The starting design was a 64-residue minibinder with three helices, modelled against a DUF86 domain-containing protein from Nitrososphaerota.

Target sequence: MGKKAPMWAPSKKELEKILEVDNVHELFLVGQVCIERILEKILEKKFNIPLEALDDPMIMWSQKYLILEKSGLLKGSVKKNVRLINSIRNRYAHRLKPDEKAIENNIRELDYLGASIIGIKCTKFEKYRVCVISTFSALEKMLKK

Starting binder sequence: PSDEERKENFQEAVEELVKEHGVTDEELEEVKEYVREVSGEPSPLEFARKLPYYLVYFIPPNFV

Predicted starting complex, target first:
């Protein structure tokens, strides 16, 4: 008889991936991958678009984001963070030498979703990880409703 | 910072989260048990490090 995770618990795979990274670049790369996957699951559940269809390289991240924004499912601070995390990942991926100032500006625009107190006591990197986790948590809870 | 200082900082973060969000002793123990399950036999530092992040996930984010 196997034990089941509590209903509040995150998916082990995604949260553990976010916890395993040890630098800012990988944090936002892994974070964006996890977030895009959950956006795809929301599209599947709410719009009946099969996950297999969303893996098509002609279906861009921006199209997935736009559908969820225009439908009203993605709004407020969660929407802002989803956009910024993707922008940060793209800036890291697009160049051999990333524009560190632009990345820092995007990071400063993130909304820490009420988890800022933990950042006061911990490193900047740990604060960024909390922000990614909070954003992912909000999206996963939308899916589980 | 030393491993002990890092552990203390994570423990303080947990205390602040518990106070701020009214996490009950029972709820905190459920989260601790889940962290142990997913981590196997974590070191005291690894347990302390993970716990605040799992609590952040448990606590609904504030939307504005």
């Amino acid at each position: 008889m196997g034990k089941k995770a509590p209903m509040w618990a995150p998916s082990k795979k995604e949260l553990e991936k976010i916890l395993e990274v040890d630098n800012v670049h990988e944090l936002f790369l892994v974070g964006q991958v996890c977030i895009e996957r959950i956006l795809e699951k929301i599209l599947e559940k709410k719009f009946n678009i099969p996950l297999e269809a969303l893996d098509d390289p002609m279906i861009m991240w921006s199209q997935k984001y736009l559908i969820l924004e225009k439908s009203g499912l993605l709004k407020g601070s969660v929407k802002k963070n989803v956009r910024l995390i993707n922008s940060i990942r793209n800036r890291y991926a697009h160049r051999l030498k990333p524009d560190e100032k632009a990345i820092e500006n995007n990071i400063r625009e993130l909304d820490y979703l009420g988890a800022s107190i933990i950042g006061i006591k911990c490193t900047k990197f740990e604060k960024y990880r909390v922000c990614v986790i909070s954003t992912f948590s909000a999206l996963e809870k939308m899916l589980k409703k | 910072p030393s491993d002990e200082e890092r552990k203390e900082n994570f423990q303080e973060a947990v205390e602040e989260l518990v106070k701020e969000h009214g996490v009950t002793d029972e709820e905190l123990e459920e989260v601790k048990e889940y962290v142990r399950e997913v981590s196997g036999e974590p070191s005291p530092l690894e347990f302390a490090r993970k716990l605040p992040y799992y609590l952040v996930y448990f606590i609904p984010p504030n939307f504005v």

The binder's third helix laid Tyr53, Tyr54 and Tyr57 across a surface that included target Pro10, Leu19, Val130 and Ile133. Its first helix lay along target Ile117 to Glu126, and its second met the target's N-terminal segment. All structures and binding effects described here were computed, so they are plausible estimates rather than measurements. Each variant was compared with the best design so far, called the reference.

The first substitution, F63H, replaced a third-helix phenylalanine that rested against target Val78 and Ala138. It was predicted to be neutral and was not kept. The histidine only grazed target Leu113 and Gly114, while binder His21 gained a hydrogen bond to the Gly114 backbone, perhaps offsetting the lost packing.

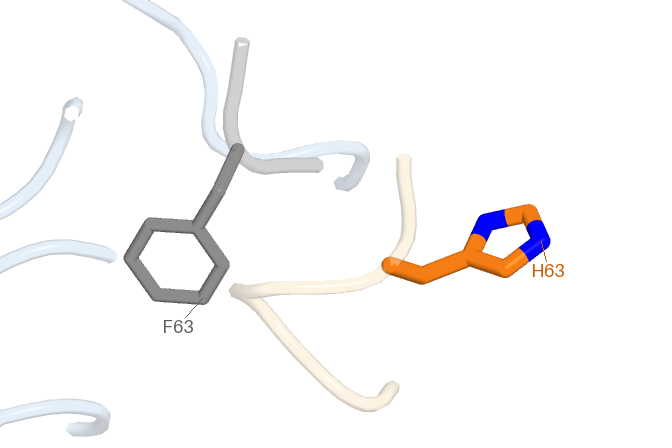
F63H, with the old binder laid onto the new pose, the old side chain gray and the new one orange; target residues, blue in other close-ups, are too distant to be drawn. In every panel, a dashed line is a polar contact in that particular model; some don't hold up in repeat predictions, and the text doesn't count them.

V38T/V64L altered a second-helix valine touching target Lys12 and the terminal valine, which brushed target Gly76 and Ser77. The variant ranked about the same, leaving the reference unchanged. Binder Thr38, similar in shape to valine, still met Lys12, and Leu64 found no lasting partner.

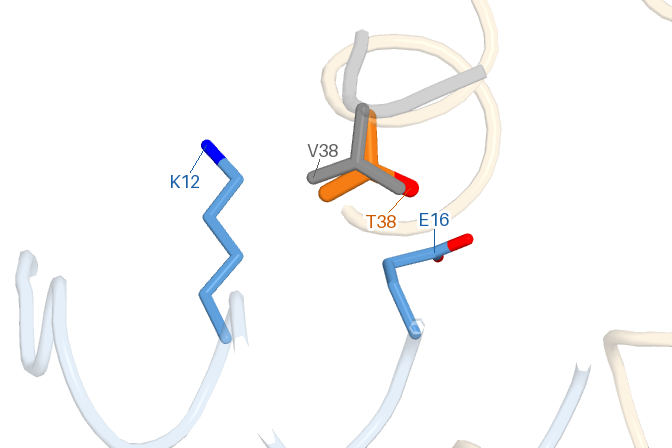
V38T beside target Lys12 and Glu16.

P61F exchanged a proline late in the third helix, in contact with target Ala138, for phenylalanine. This variant ranked better and became the reference. The new ring made no consistent target contact, although binder Glu30 gained a hydrogen bond to target Trp8. Removing proline may have relaxed the local backbone, but the contacts did not clearly explain the gain.

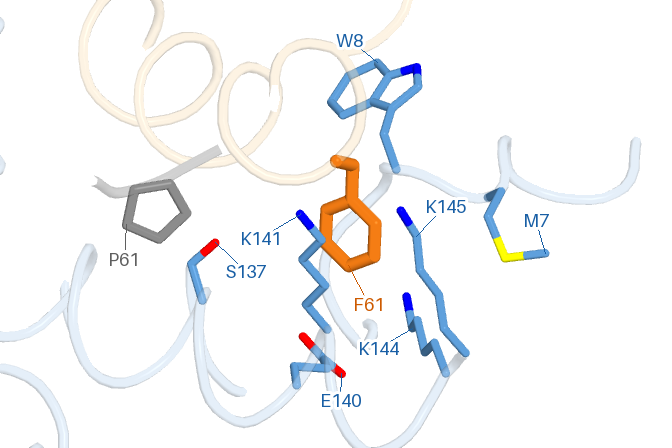
P61F, with the old binder laid onto the new pose, near target Met7, Trp8, Glu140 and Lys141.

In the second helix, Y34I replaced a tyrosine lying against target Pro6, Trp8 and Ala9. The result was a far poorer predicted binder and was discarded. It could not be placed reliably on the target. A compact, branched side chain probably could not cover this segment as the broad ring had.

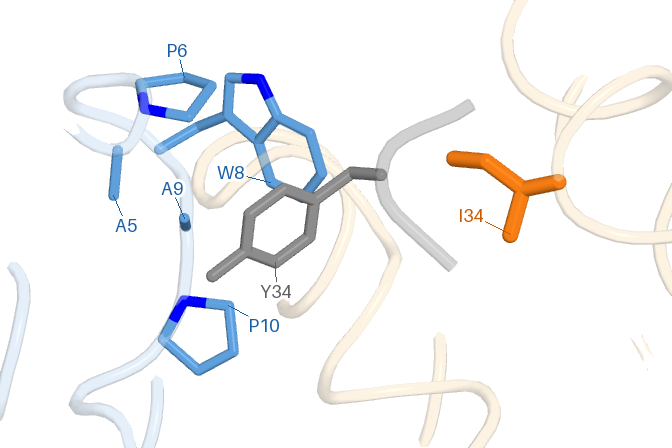
Y34I, laid onto the earlier pose, with target Pro6, Trp8, Ala9 and Pro10.

Y53R/F61D put charges into the third helix. Binder Tyr53 had contacted target Leu19, Arg129, Val130 and Ile133 and hydrogen-bonded to Glu126 and Arg129, whereas binder Phe61 had no regular partner. The pair ranked far worse and was dropped. No dependable binding mode emerged. Arginine would plausibly fit badly in a largely nonpolar site beside target Arg129, but its effect could not be separated from the aspartate's.

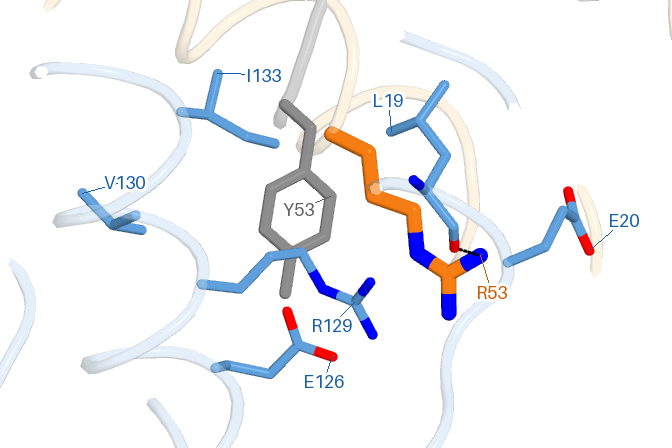
Y53R among target Leu19, Glu126, Arg129, Val130 and Ile133.

F10G removed a first-helix ring that leaned on target Cys122 and Glu126. By the model, this variant was less likely to bind, so Phe10 stayed. The binder's placement became uncertain, possibly because glycine both gave up the packing surface and loosened the helix.

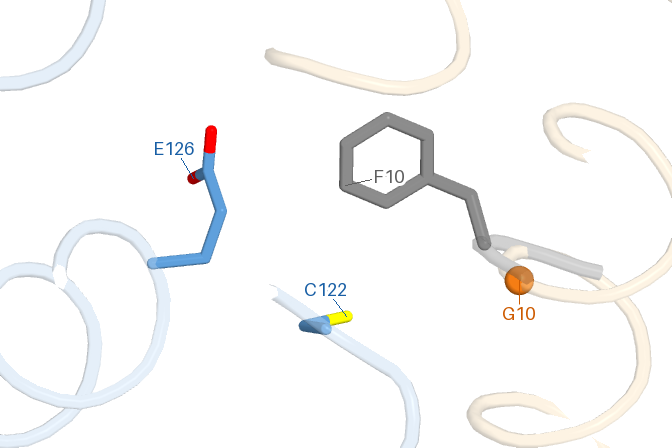
F10G, laid onto the earlier pose, beside target Cys122 and Glu126.

Y34L put leucine in place of the tyrosine covering target Pro6, Trp8 and Ala9. It was predicted to be strongly deleterious and was rejected. Again there was no trustworthy pose. Since leucine suits helices well, the shared result with isoleucine pointed to the loss of tyrosine's ring or hydroxyl more than to helix stability.

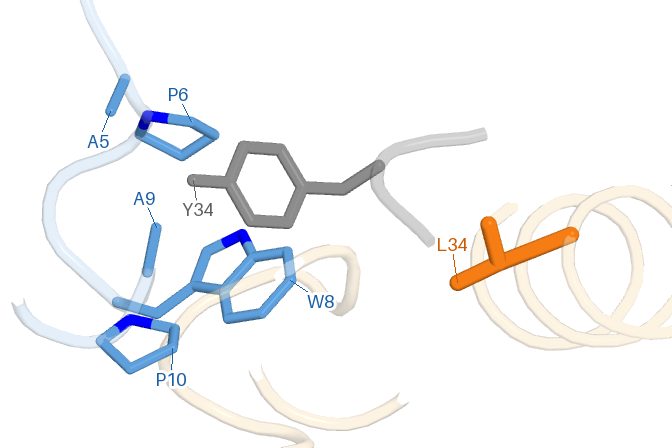
Y34L, laid onto the earlier pose, with target Pro6, Trp8, Ala9 and Pro10.

P60V/F61S changed neighbours in the third helix: a proline that just reached target Lys141 and the unengaged phenylalanine. The variant was expected to be a stronger binder, and both substitutions were carried forward. The pose shifted, with binder Val60 settling against target Ser134, Ser137 and Ala138, and Ser61 forming a backbone hydrogen bond to target Ser137. Valine's packing and the removal of proline's backbone constraint were plausible causes, though this comparison alone could not assign the credit.

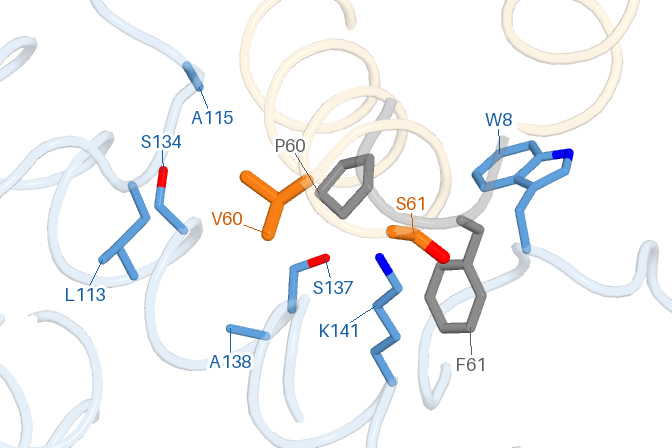
P60V/F61S near target Trp8, Ser134, Ser137, Ala138 and Lys141.

K50L replaced a third-helix lysine that formed a salt bridge with target Glu16 and touched Leu19. It ranked worse and was set aside. Leucine preserved the Leu19 contact but not the salt bridge, and binder Tyr54 also lost its hydrogen bond to Glu16. Nonpolar contact alone apparently could not make up for leaving that carboxylate without these partners.

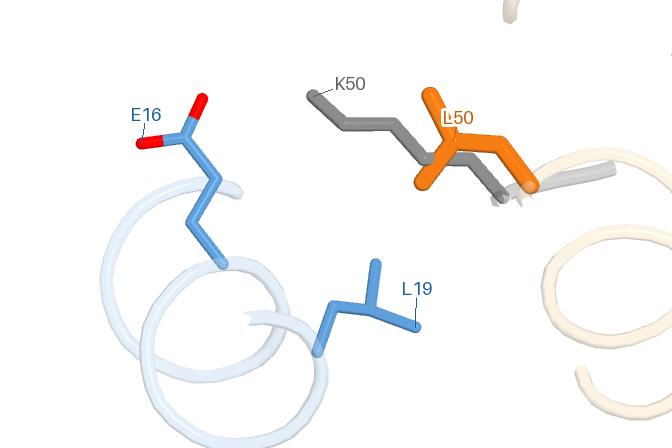
K50L beside target Glu16 and Leu19.

S61F put phenylalanine, now next to binder Val60, in place of the serine whose backbone bonded to target Ser137. The substitution was predicted to be beneficial and entered the reference. This time the ring nestled among target Met7, Trp8, Glu140, Lys141 and Lys144, with backbone hydrogen bonds to Ser137 and Lys141. The design differed from the earlier Phe61 reference only by P60V, which isolated a benefit of valine and suggested that it let the ring reach this site.

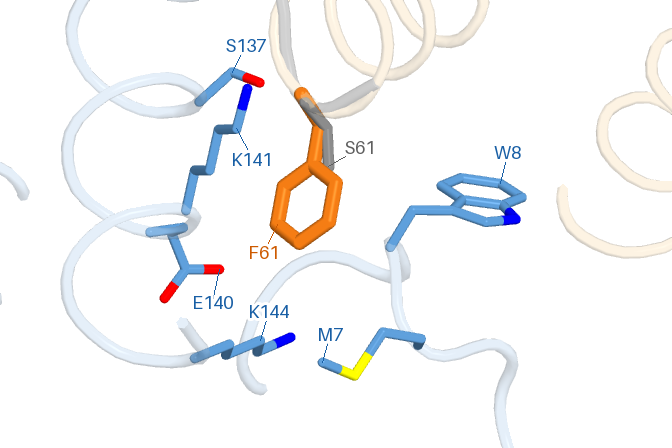
S61F among target Met7, Trp8, Ser137, Glu140, Lys141 and Lys144.

E20I changed a first-helix glutamate in glancing contact with target Ile117. The ranking was essentially unchanged, and glutamate was retained. Isoleucine made the same marginal contact, so the position seemed too peripheral to reward a hydrophobic group.

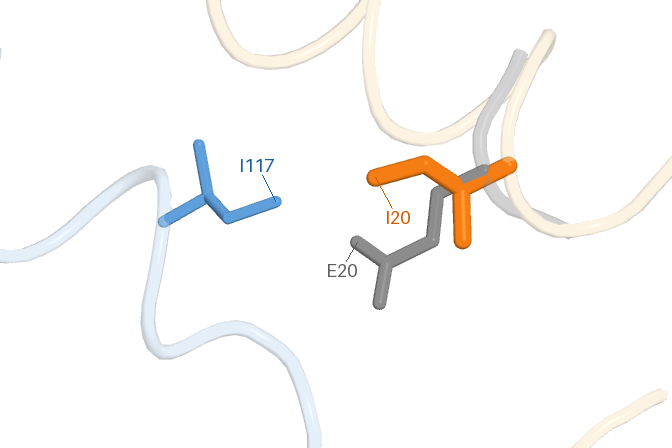
E20I beside target Ile117.

E20D/F61S shortened that glutamate and removed the ring lodged between target Trp8 and the helix bearing Lys141. This was a poorer predicted binder and was not adopted. Binder Asp20 still skimmed target Ile117, while Ser61 kept the backbone hydrogen bonds but packed only against target Trp8. Given the earlier direct comparison of serine and phenylalanine, the missing ring was the likely cause.

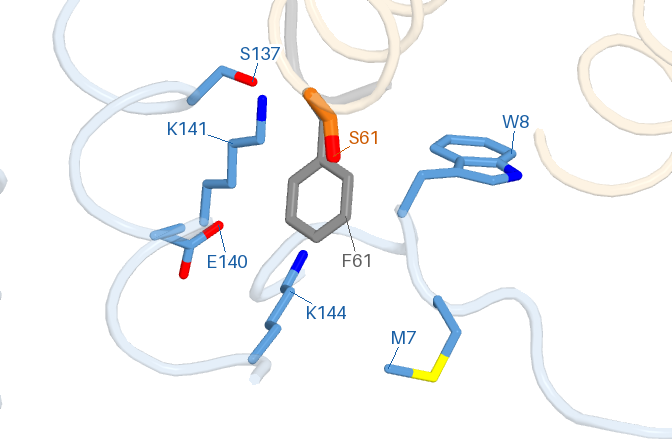
F61S among target Met7, Trp8, Ser137, Glu140, Lys141 and Lys144.

H21Y enlarged a first-helix histidine that lightly touched target Gly114. Its predicted effect was neutral, and the reference stood. Tyrosine hydrogen-bonded to the Gly114 backbone, but packing elsewhere was lost, including that of binder Tyr57 on target Glu140. These changes may have cancelled out.

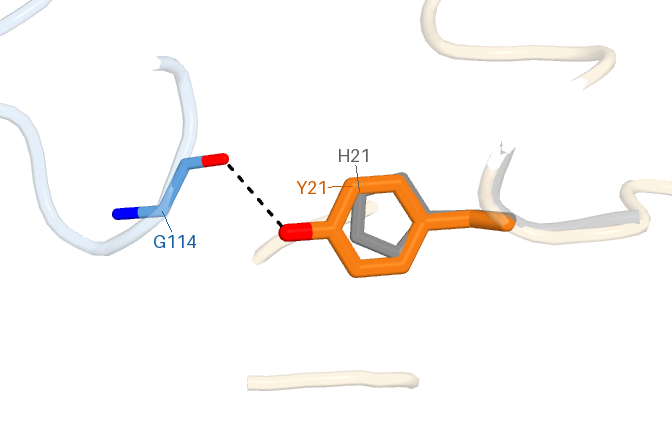
H21Y beside target Gly114.

P52F replaced a third-helix proline that had no persistent target contact in the reference. The model made this variant more likely to bind, and it became the new reference. Phenylalanine reached target Val130, and binder Ala13, Glu16 and Leu17 gathered around target Ile120 as some other first-helix contacts lapsed. The gain may have come from added nonpolar packing, a more regular helix without proline, or both.

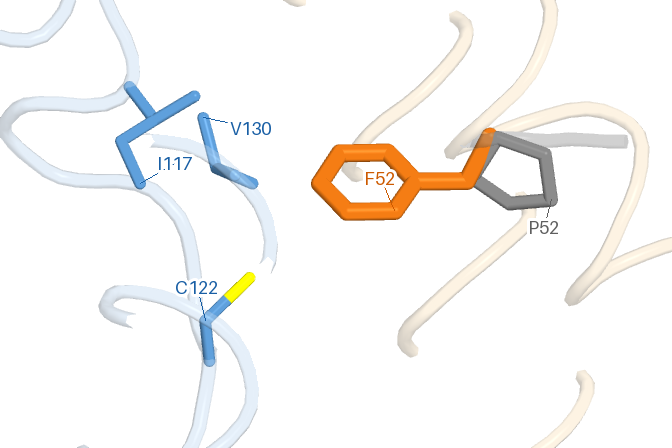
P52F near target Ile117, Cys122 and Val130.

A13G took away a first-helix methyl group that sat against target Ile120. The variant ranked level with the reference and was not kept. Glycine scarcely reached Ile120, but binder Phe52 now contacted it, possibly compensating.

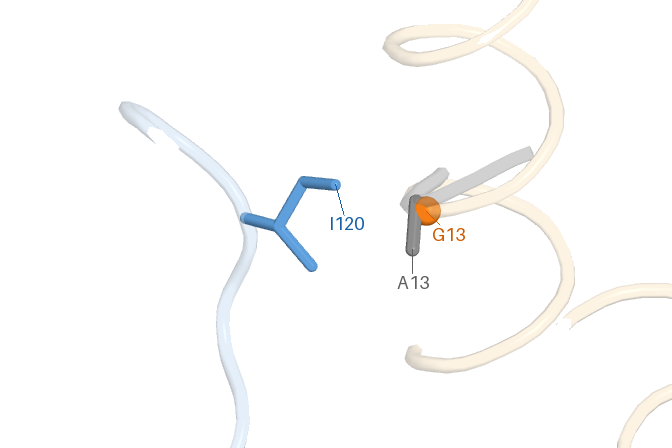
A13G beside target Ile120.

P42L changed a proline in the loop between the binder's second and third helices, which made no stable contact with the target. It was predicted to be neutral, so proline remained. Leucine was equally unengaged, consistent with a position outside the interface.

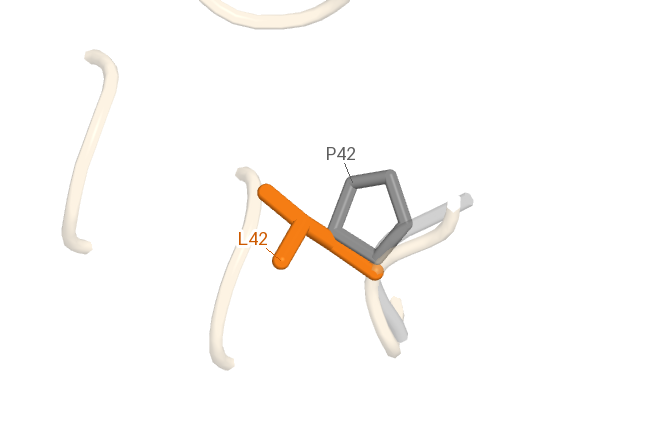
P42L, with no target residue near enough to be drawn.

E20K reversed the charge of the first-helix glutamate, which now grazed target Ser116. The variant was expected to bind about as well and was not carried forward. Lysine formed a hydrogen bond to the backbone of target Ile118, but such a bond at the rim probably offered little over one to water.

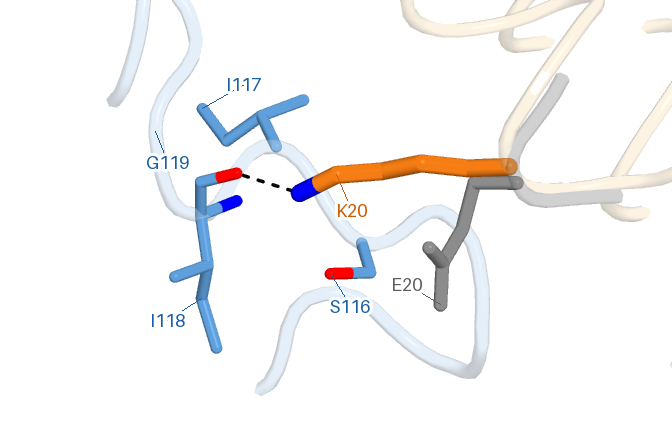
E20K near target Ser116, Ile117, Ile118 and Gly119.

The best design overall was therefore P52F/P60V/P61F, which ranked far better than the start and had a confidently predicted interface.

Final binder sequence: PSDEERKENFQEAVEELVKEHGVTDEELEEVKEYVREVSGEPSPLEFARKLFYYLVYFIVFNFV

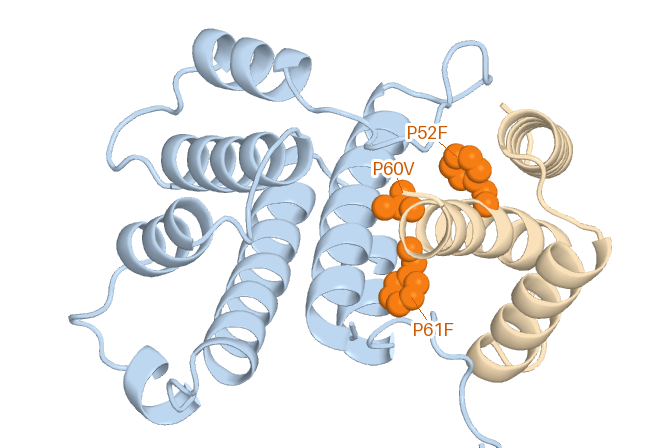
The final complex, with the target pale blue, the binder pale orange and the side chains of P52F/P60V/P61F as orange spheres.

For this target, the predictions favored an aromatic-rich third helix. Binder Tyr53, Tyr54 and Tyr57 combined nonpolar packing with hydrogen bonds to target Arg129, Glu16 and Glu140, respectively, and binder Phe58 met target Trp8, although none of these was substituted alone. Phenylalanine was preferred at binder position 52, against target Val130, and valine at 60, against target Ser134, Ser137 and Ala138. With that valine present, phenylalanine at 61 filled the site between target Trp8 and Lys141. Around this core, the predictions favored keeping binder Tyr34 on the target's N-terminal segment, Phe10 against target Glu126, and Lys50 paired with target Glu16.

The changes to avoid, by the model, were isoleucine or leucine at binder position 34, glycine at 10, leucine at 50, a return to proline at 52, 60 or 61, serine in place of the engaged Phe61, and the charged pair Arg53 and Asp61. Binder positions 13, 20, 21, 38, 42, 63 and 64 tolerated the substitutions tried without predicted gain, even when these added a hydrogen bond at the edge of the interface.